# Fitting a minibinder to phage tail assembly chaperone G

A helical surface that mixes small alanines, bulky aromatic rings and charged side chains poses an awkward chemical problem. A partner has to cover the greasy parts closely without stripping water from charges it cannot pair. This site on phage tail assembly chaperone G, from Weissella ceti, presented that problem to a 70-residue minibinder.

Target sequence: MLEIKIRNLETGKDELVTKDFISLREVIKWLEYEEKLASIFAQQAEWELYVKRANDGDNMDDVPVPEVPDIPSSTEIFKERLRMIADLFNDKRVTVDALLEGANAMDKIIPYVQTYVMDQYSKNDKREVPGKD

Starting binder: SKEVIEPLKEAIEVLEEILEEAEEEKEEEGGDGGEDVDSLEIKIFEIEEQLSTLIHALQFLIRIEEREEN

The predicted pose of the binder on its target:
């Protein structure tokens, strides 16, 4: 069961919001965003490699110039991931603003939710292998 | 699909090289708590987050491919 704690700043009380059932549609929506972001970062890596080769003095005459990607700022990515969390819970108490104002930074809710959602589809058994060490 | 997997692998390799260079630069400036070390730590953190995103996406795409084949 997915759980997040949000302090209601008007009352000063912590509210526990839960999400019990995560559908395949909700998992795919999350994956589509993360794959889009990964594609943008891959494009940035291609651009950085091109620049590095040019700066190292390689002959770039026959190398196509990659498109420079429109990389969102770290703040934009952070807020978009909060929006993904709010959409996932589909609860009036869980909005981007509610998370920004009332979610404790030490709870690390973005990596928590990201891991939880992706584990729903993955058969990733990453327990340590017994007997190796 | 496979046409997405190879660009992700290539991007991971590039970012790993950039991360290694940033870590070497941090060690060269490491010592008496310069503010330049803090800037490099932020850069390293950002590259590690980008790598985590790429690796996670790659793992899911590989798993999806395996399930569809079975």
């Amino acid at each position: 069961m997915l759980e997040i704690k949000i302090r209601n700043l008007e009352t000063g009380k912590d509210e526990l919001v839960t999400k019990d059932f995560i559908s395949l549609r909700e998992v795919i929506k999350w994956l589509e965003y993360e794959e889009k972001l990964a594609s943008i970062f891959a494009q940035q890596a291609e651009w950085e490699l091109y620049v590095k080769r040019a700066n190292d003095g390689d002959n770039m005459d026959d190398v196509p110039v990659p498109e420079v990607p429109d990389i969102p700022s770290s703040t934009e990515i952070f807020k978009e991931r909060l929006r993904m969390i709010a959409d996932l819970f589909n609860d009036k108490r869980v909005t981007v603003d509610a998370l920004l104002e009332g979610a404790n930074a030490m709870d690390k809710i973005i990596p928590y939710v990201q891991t939880y959602v992706m584990d729903q589809y993955s058969k990733n058994d990453k327990r340590e292998v017994p007997g190796k060490d | 699909s496979k046409e997405v997997i190879e660009p992700l692998k290539e991007a991971i390799e590039v970012l790993e090289e950039i991360l290694e260079e940033a870590e070497e630069e941090k060690e060269e400036e490491g010592g008496d708590g310069g503010e330049d070390v803090d800037s490099l730590e932020i850069k390293i953190f950002e590259i590690e987050e980008q790598l985590s995103t790429l690796i996670h996406a790659l793992q899911f795409l590989i798993r999806i491919e395996e399930r569809e084949e079975n």

All structures and binding outcomes here are computer predictions, not measurements. Each design added mutations to the running best, initially the starting binder, which the model could not place on the target with confidence.

## Design 1: I64E and R67A

With I64E and R67A in place, predicted binding was about the same as for the starting binder. Both mutations made helix 2 more negative, but the binder still had no reliable placement, and neither was kept.

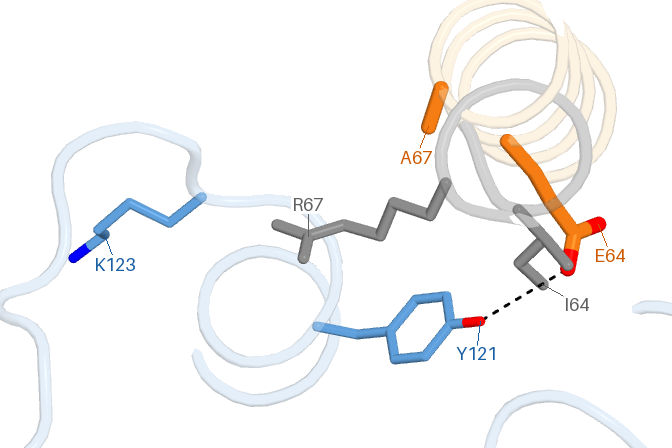
I64E and R67A near target Y121 and K123, with old side chains in gray, new ones in orange and target residues in blue. Only one of the repeated predictions is pictured each time, with dashes for its possible hydrogen bonds; some don't hold up in repeat predictions, and the text doesn't count them.

## Design 2: L15K

For the L15K variant, predicted affinity improved greatly. The binder now took up a definite pose, in which this helix 1 lysine hydrogen-bonded to target Q44, lay against A45 and formed a salt bridge with E48.

Lysine probably suited the spot because its hydrocarbon stem can cover an alanine while its charged tip reaches polar neighbors. Leucine offers only the hydrocarbon. This design became the running best.

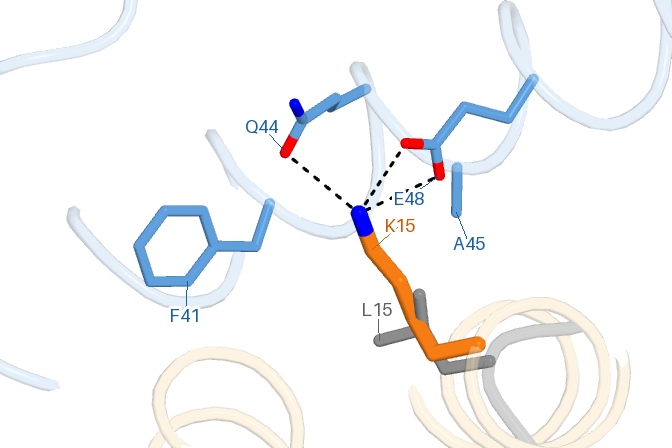
L15K beside target F41, Q44, A45 and E48.

## Design 3: T53L, F60I and L61F

Together, T53L, F60I and L61F sharply weakened predicted affinity. On helix 2, T53 had nestled against target L37, A38 and F41 and hydrogen-bonded to R81. Binder F60 had covered target L31, M118 and Y121, while binder L61 only grazed target E35.

The variant had no dependable pose and was dropped. Losing the threonine hydroxyl or the ring at position 60 could have contributed, but this design did not separate the causes.

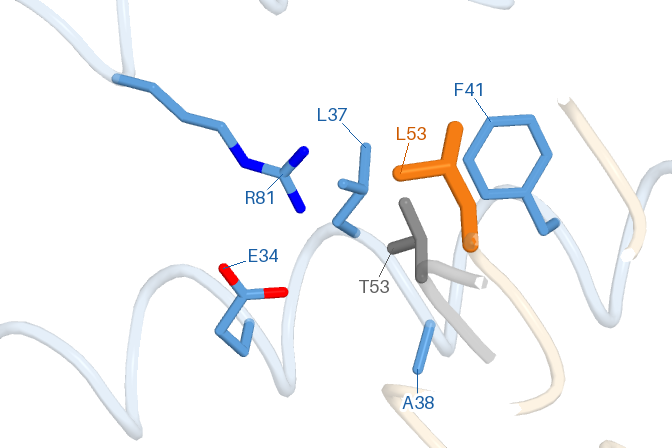
T53L among target E34, L37, A38, F41 and R81.

## Design 4: Q50E

With Q50E in place, modelled binding was far weaker than for the running best. The helix 2 glutamine had rested on target F41, and with glutamate the binder could no longer be placed reliably. The two side chains are nearly the same shape, so the likely cost was holding a negative charge against a nonpolar ring. Q50 stayed.

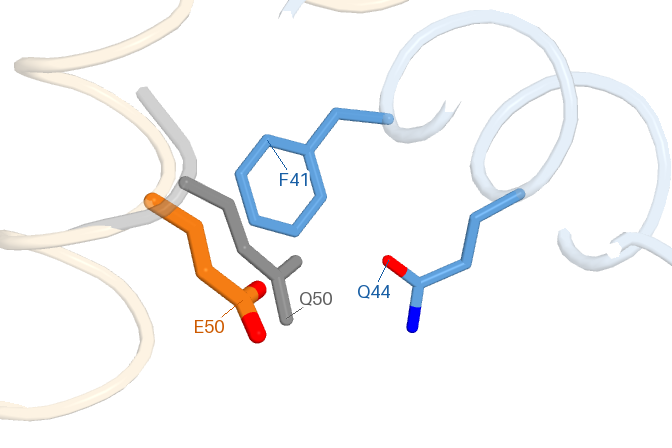
Q50E next to target F41 and Q44.

## Design 5: V4Y, E17K and I18P

For the variant with V4Y, E17K and I18P, predicted affinity declined steeply. On helix 1, E17K removed a salt bridge to target K52, and I18P gave up packing against target E48. The new loop tyrosine only brushed target E35, and binder R63 lost its hydrogen bond to target S122.

Charge reversal and a helix-disrupting proline were both plausible causes. None of the mutations was kept.

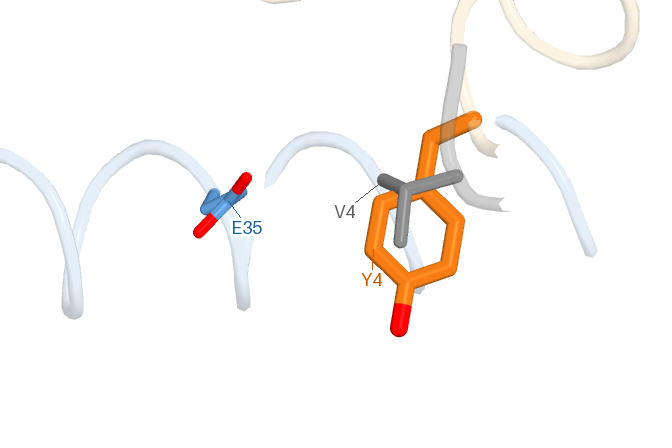
V4Y near target E35.

## Design 6: E49P and L54M

Pairing E49P with L54M greatly weakened computed affinity. Methionine touched the same target residues as leucine had (A38, F41 and A42), while proline lost a faint contact with target S74. Some contacts formed elsewhere, including a hydrogen bond from binder Q50 to target Q44, but binder E17 parted from target K52 and binder T53 from target A38.

Proline may have strained helix 2, although methionine could not be cleared of blame. Both were discarded.

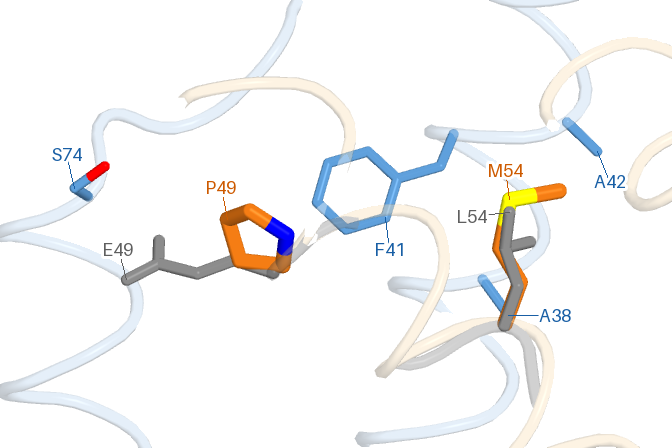
E49P and L54M with target A38, F41, A42 and S74.

## Design 7: K26Y

With K26Y in place, predicted binding was about level with the running best. Neither side chain made lasting contact with the target from this helix 1 position, and K26 remained.

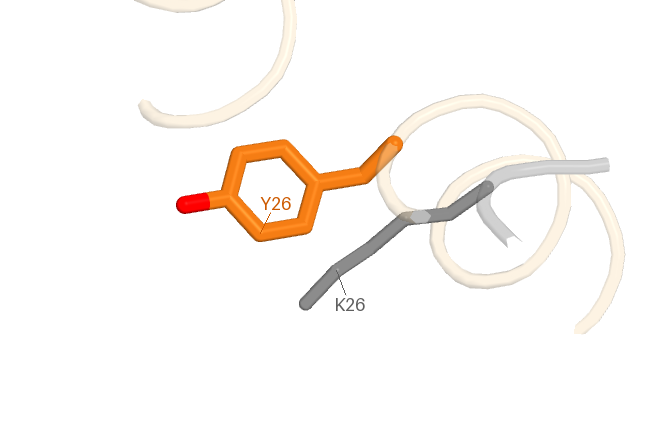
K26Y, with no target residue close enough to draw.

## Design 8: I18L and R63F

For the I18L and R63F variant, predicted affinity improved. Leucine preserved the packing against target E48. On helix 2, arginine had touched target M118 and hydrogen-bonded to S122, whereas phenylalanine leaned on target Y121.

Contact between aromatic rings could explain the gain, but so could leucine's greater preference for helices. Both mutations entered the running best.

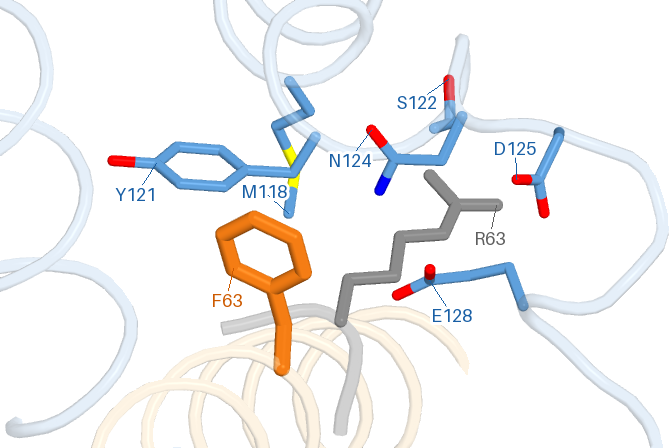
R63F with nearby target residues, including M118, Y121 and S122.

## Design 9: A11D and F63E

Introducing A11D and F63E severely weakened predicted affinity. Binder A11, on helix 1, had sat against target A42, and binder F63 against target Y121. With acids at both positions, no trustworthy pose emerged. Either carboxylate may have been costly to bury in a formerly nonpolar contact, and the running best was unchanged.

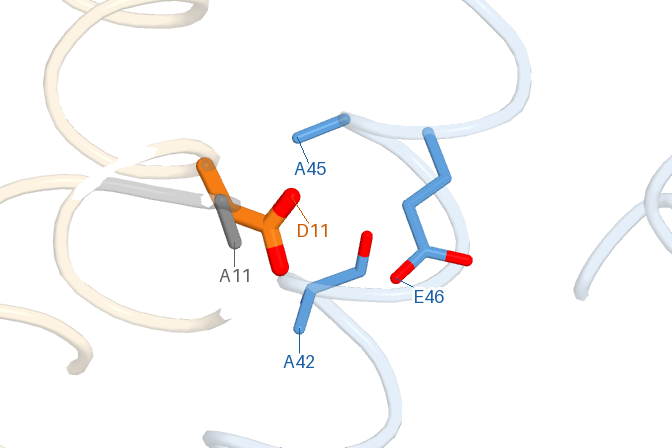
A11D beside target A42, A45 and E46.

## Design 10: K15Y and Q50E

With K15Y and Q50E in place, binding was predicted to be far weaker than for the running best. Tyrosine could not reproduce lysine's salt bridge to target E48, glutamate again replaced the glutamine on target F41, and the pose became uncertain. Since Q50E alone had already done comparable damage, this discarded pair revealed little about K15Y.

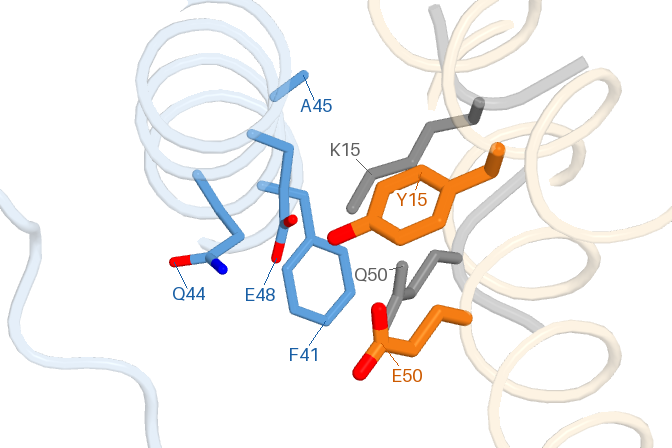
K15Y and Q50E with target F41, Q44, A45 and E48.

## Design 11: F60I

For the F60I variant, modelled affinity fell sharply. Phenylalanine had spanned target L31 and Y121. Isoleucine held on to L31 and touched M118, but lost Y121. Hydrophobicity alone was apparently not enough, and the ring's reach and flat face seemed to matter. F60 stayed.

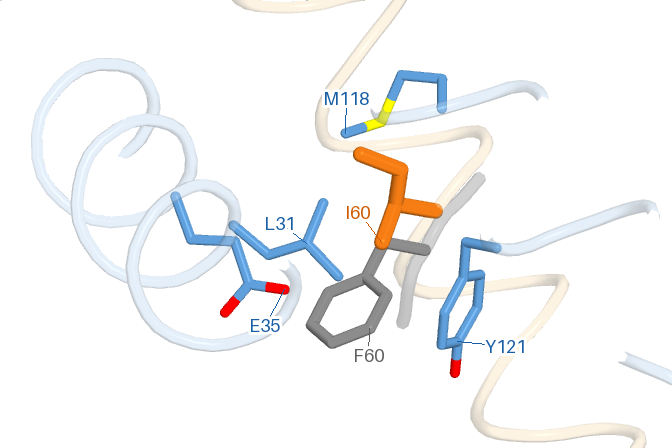
F60I among target L31, E35, M118 and Y121.

## Design 12: R67A

On its own, R67A left predicted affinity essentially as it was. Near the end of helix 2, neither arginine nor alanine engaged the target consistently. The mutation was not carried forward.

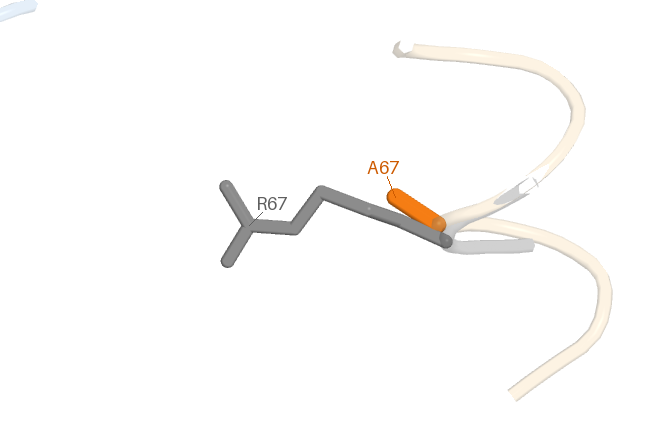
R67A, with no target residue within drawing distance.

## Design 13: K15G, L18M and L54F

With K15G, L18M and L54F in place, predicted binding was weaker than for the running best. Glycine lost the lysine's contacts with target Q44, A45 and E48, and methionine met target K52 instead of E48. Phenylalanine kept target F41 but traded A38 and A42 for Q44 and A45.

The whole binder shifted. Its A11 and V14 left target A42 and A45, while its V4 and L8 settled on A42 and its P7 on target E46. The larger ring, the missing lysine or both may have prompted the move, and the design was set aside.

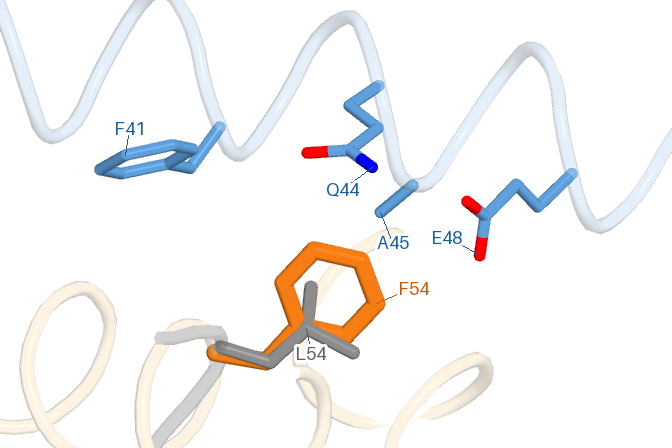
L54F near target F41, Q44, A45 and E48, with the old binder laid onto the new pose.

## Design 14: L8Y, H56R and I64E

For the variant with L8Y, H56R and I64E, predicted affinity improved. On helix 1, tyrosine kept leucine's contact with target A38 and extended it to A42. On helix 2, histidine had only skimmed target Q114 and M118, whereas arginine formed a salt bridge with target E34, despite lying near the target's positive R81. Binder E64 lightly touched target Y121, where isoleucine had made no steady contact.

Broader packing and the new charge pair were the likeliest contributors, though neither was tested alone. All three mutations joined the running best.

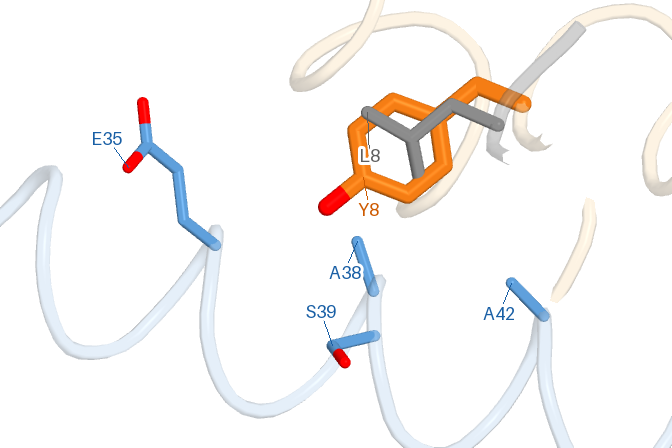
L8Y beside target E35, A38, S39 and A42.

## Design 15: E46D

E46D made little difference to predicted affinity. The shorter helix 2 acid turned a glancing contact with target S74 into a hydrogen bond, while binder F60 lost contact with target E35. These effects may have offset each other, and the binder kept its glutamate.

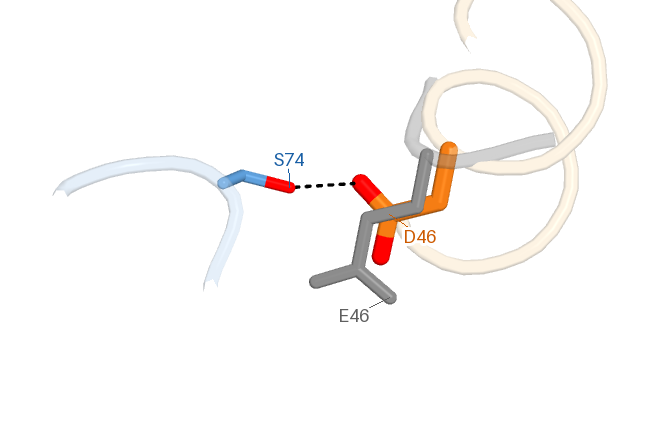
E46D next to target S74.

## Design 16: E10K and D36E

With E10K and D36E in place, computed binding roughly matched the running best. The helix 1 lysine just reached target L49, which glutamate had not, and position 36 had no stable target contact with either acid. Neither mutation was adopted.

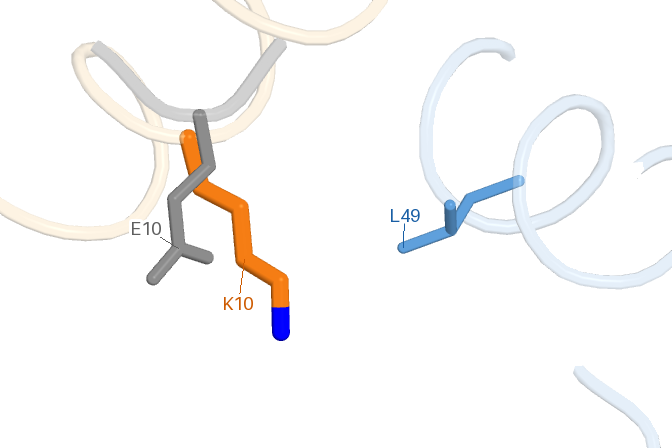
E10K near target L49.

## Design 17: V14L

For the V14L variant, predicted affinity dropped steeply. The helix 1 valine had fitted against target A45 and L49. Leucine retained both and added target E48, while binder F60 lost contact with target E35.

These contacts hardly explained so large a decline. Perhaps the longer side chain crowded a tight junction between helices. V14 stayed.

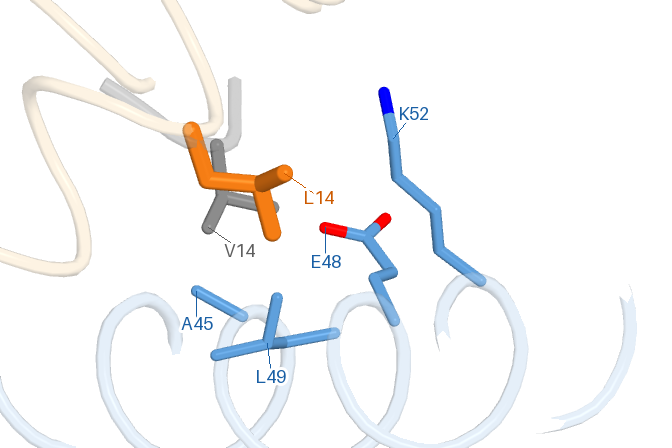
V14L among target A45, E48, L49 and K52.

## What this target wants from a binder

The overall best was design 14, carrying L8Y, L15K, I18L, H56R, R63F and I64E. It had a confidently modelled interface and far better predicted binding than the start.

Final binder: SKEVIEPYKEAIEVKEELLEEAEEEKEEEGGDGGEDVDSLEIKIFEIEEQLSTLIRALQFLIFEEEREEN

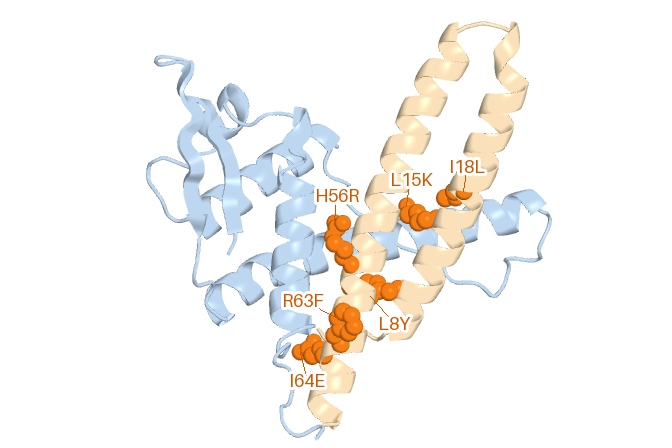
The final complex, with the target in pale blue, the binder in pale orange and side chains that differ from the start as orange spheres.

On binder helix 1, the predictions favor compact side chains at A11 and V14, against target A42, A45 and L49, flanked by larger packing residues at Y8 and L18. They also favor complementary charges. Binder K15, opposite target E48, gave the clearest single gain, and binder E17 and E21 paired with target K52.

On helix 2, they favor uncharged Q50, T53 and L54 around target F41, and an aromatic F60 reaching target L31 and Y121. Binder E49 and R56 paired with target R81 and E34, respectively, and binder F63 ended up against target S122, though the individual value of these three was not established.

The predictions argue most directly against an acid at binder position 50, isoleucine at 60 and the bulkier leucine at 14. Evidence from combined mutations also cautions against prolines within the helices, acids at 11 or 63, and removing the charges that pair with target E48 and K52.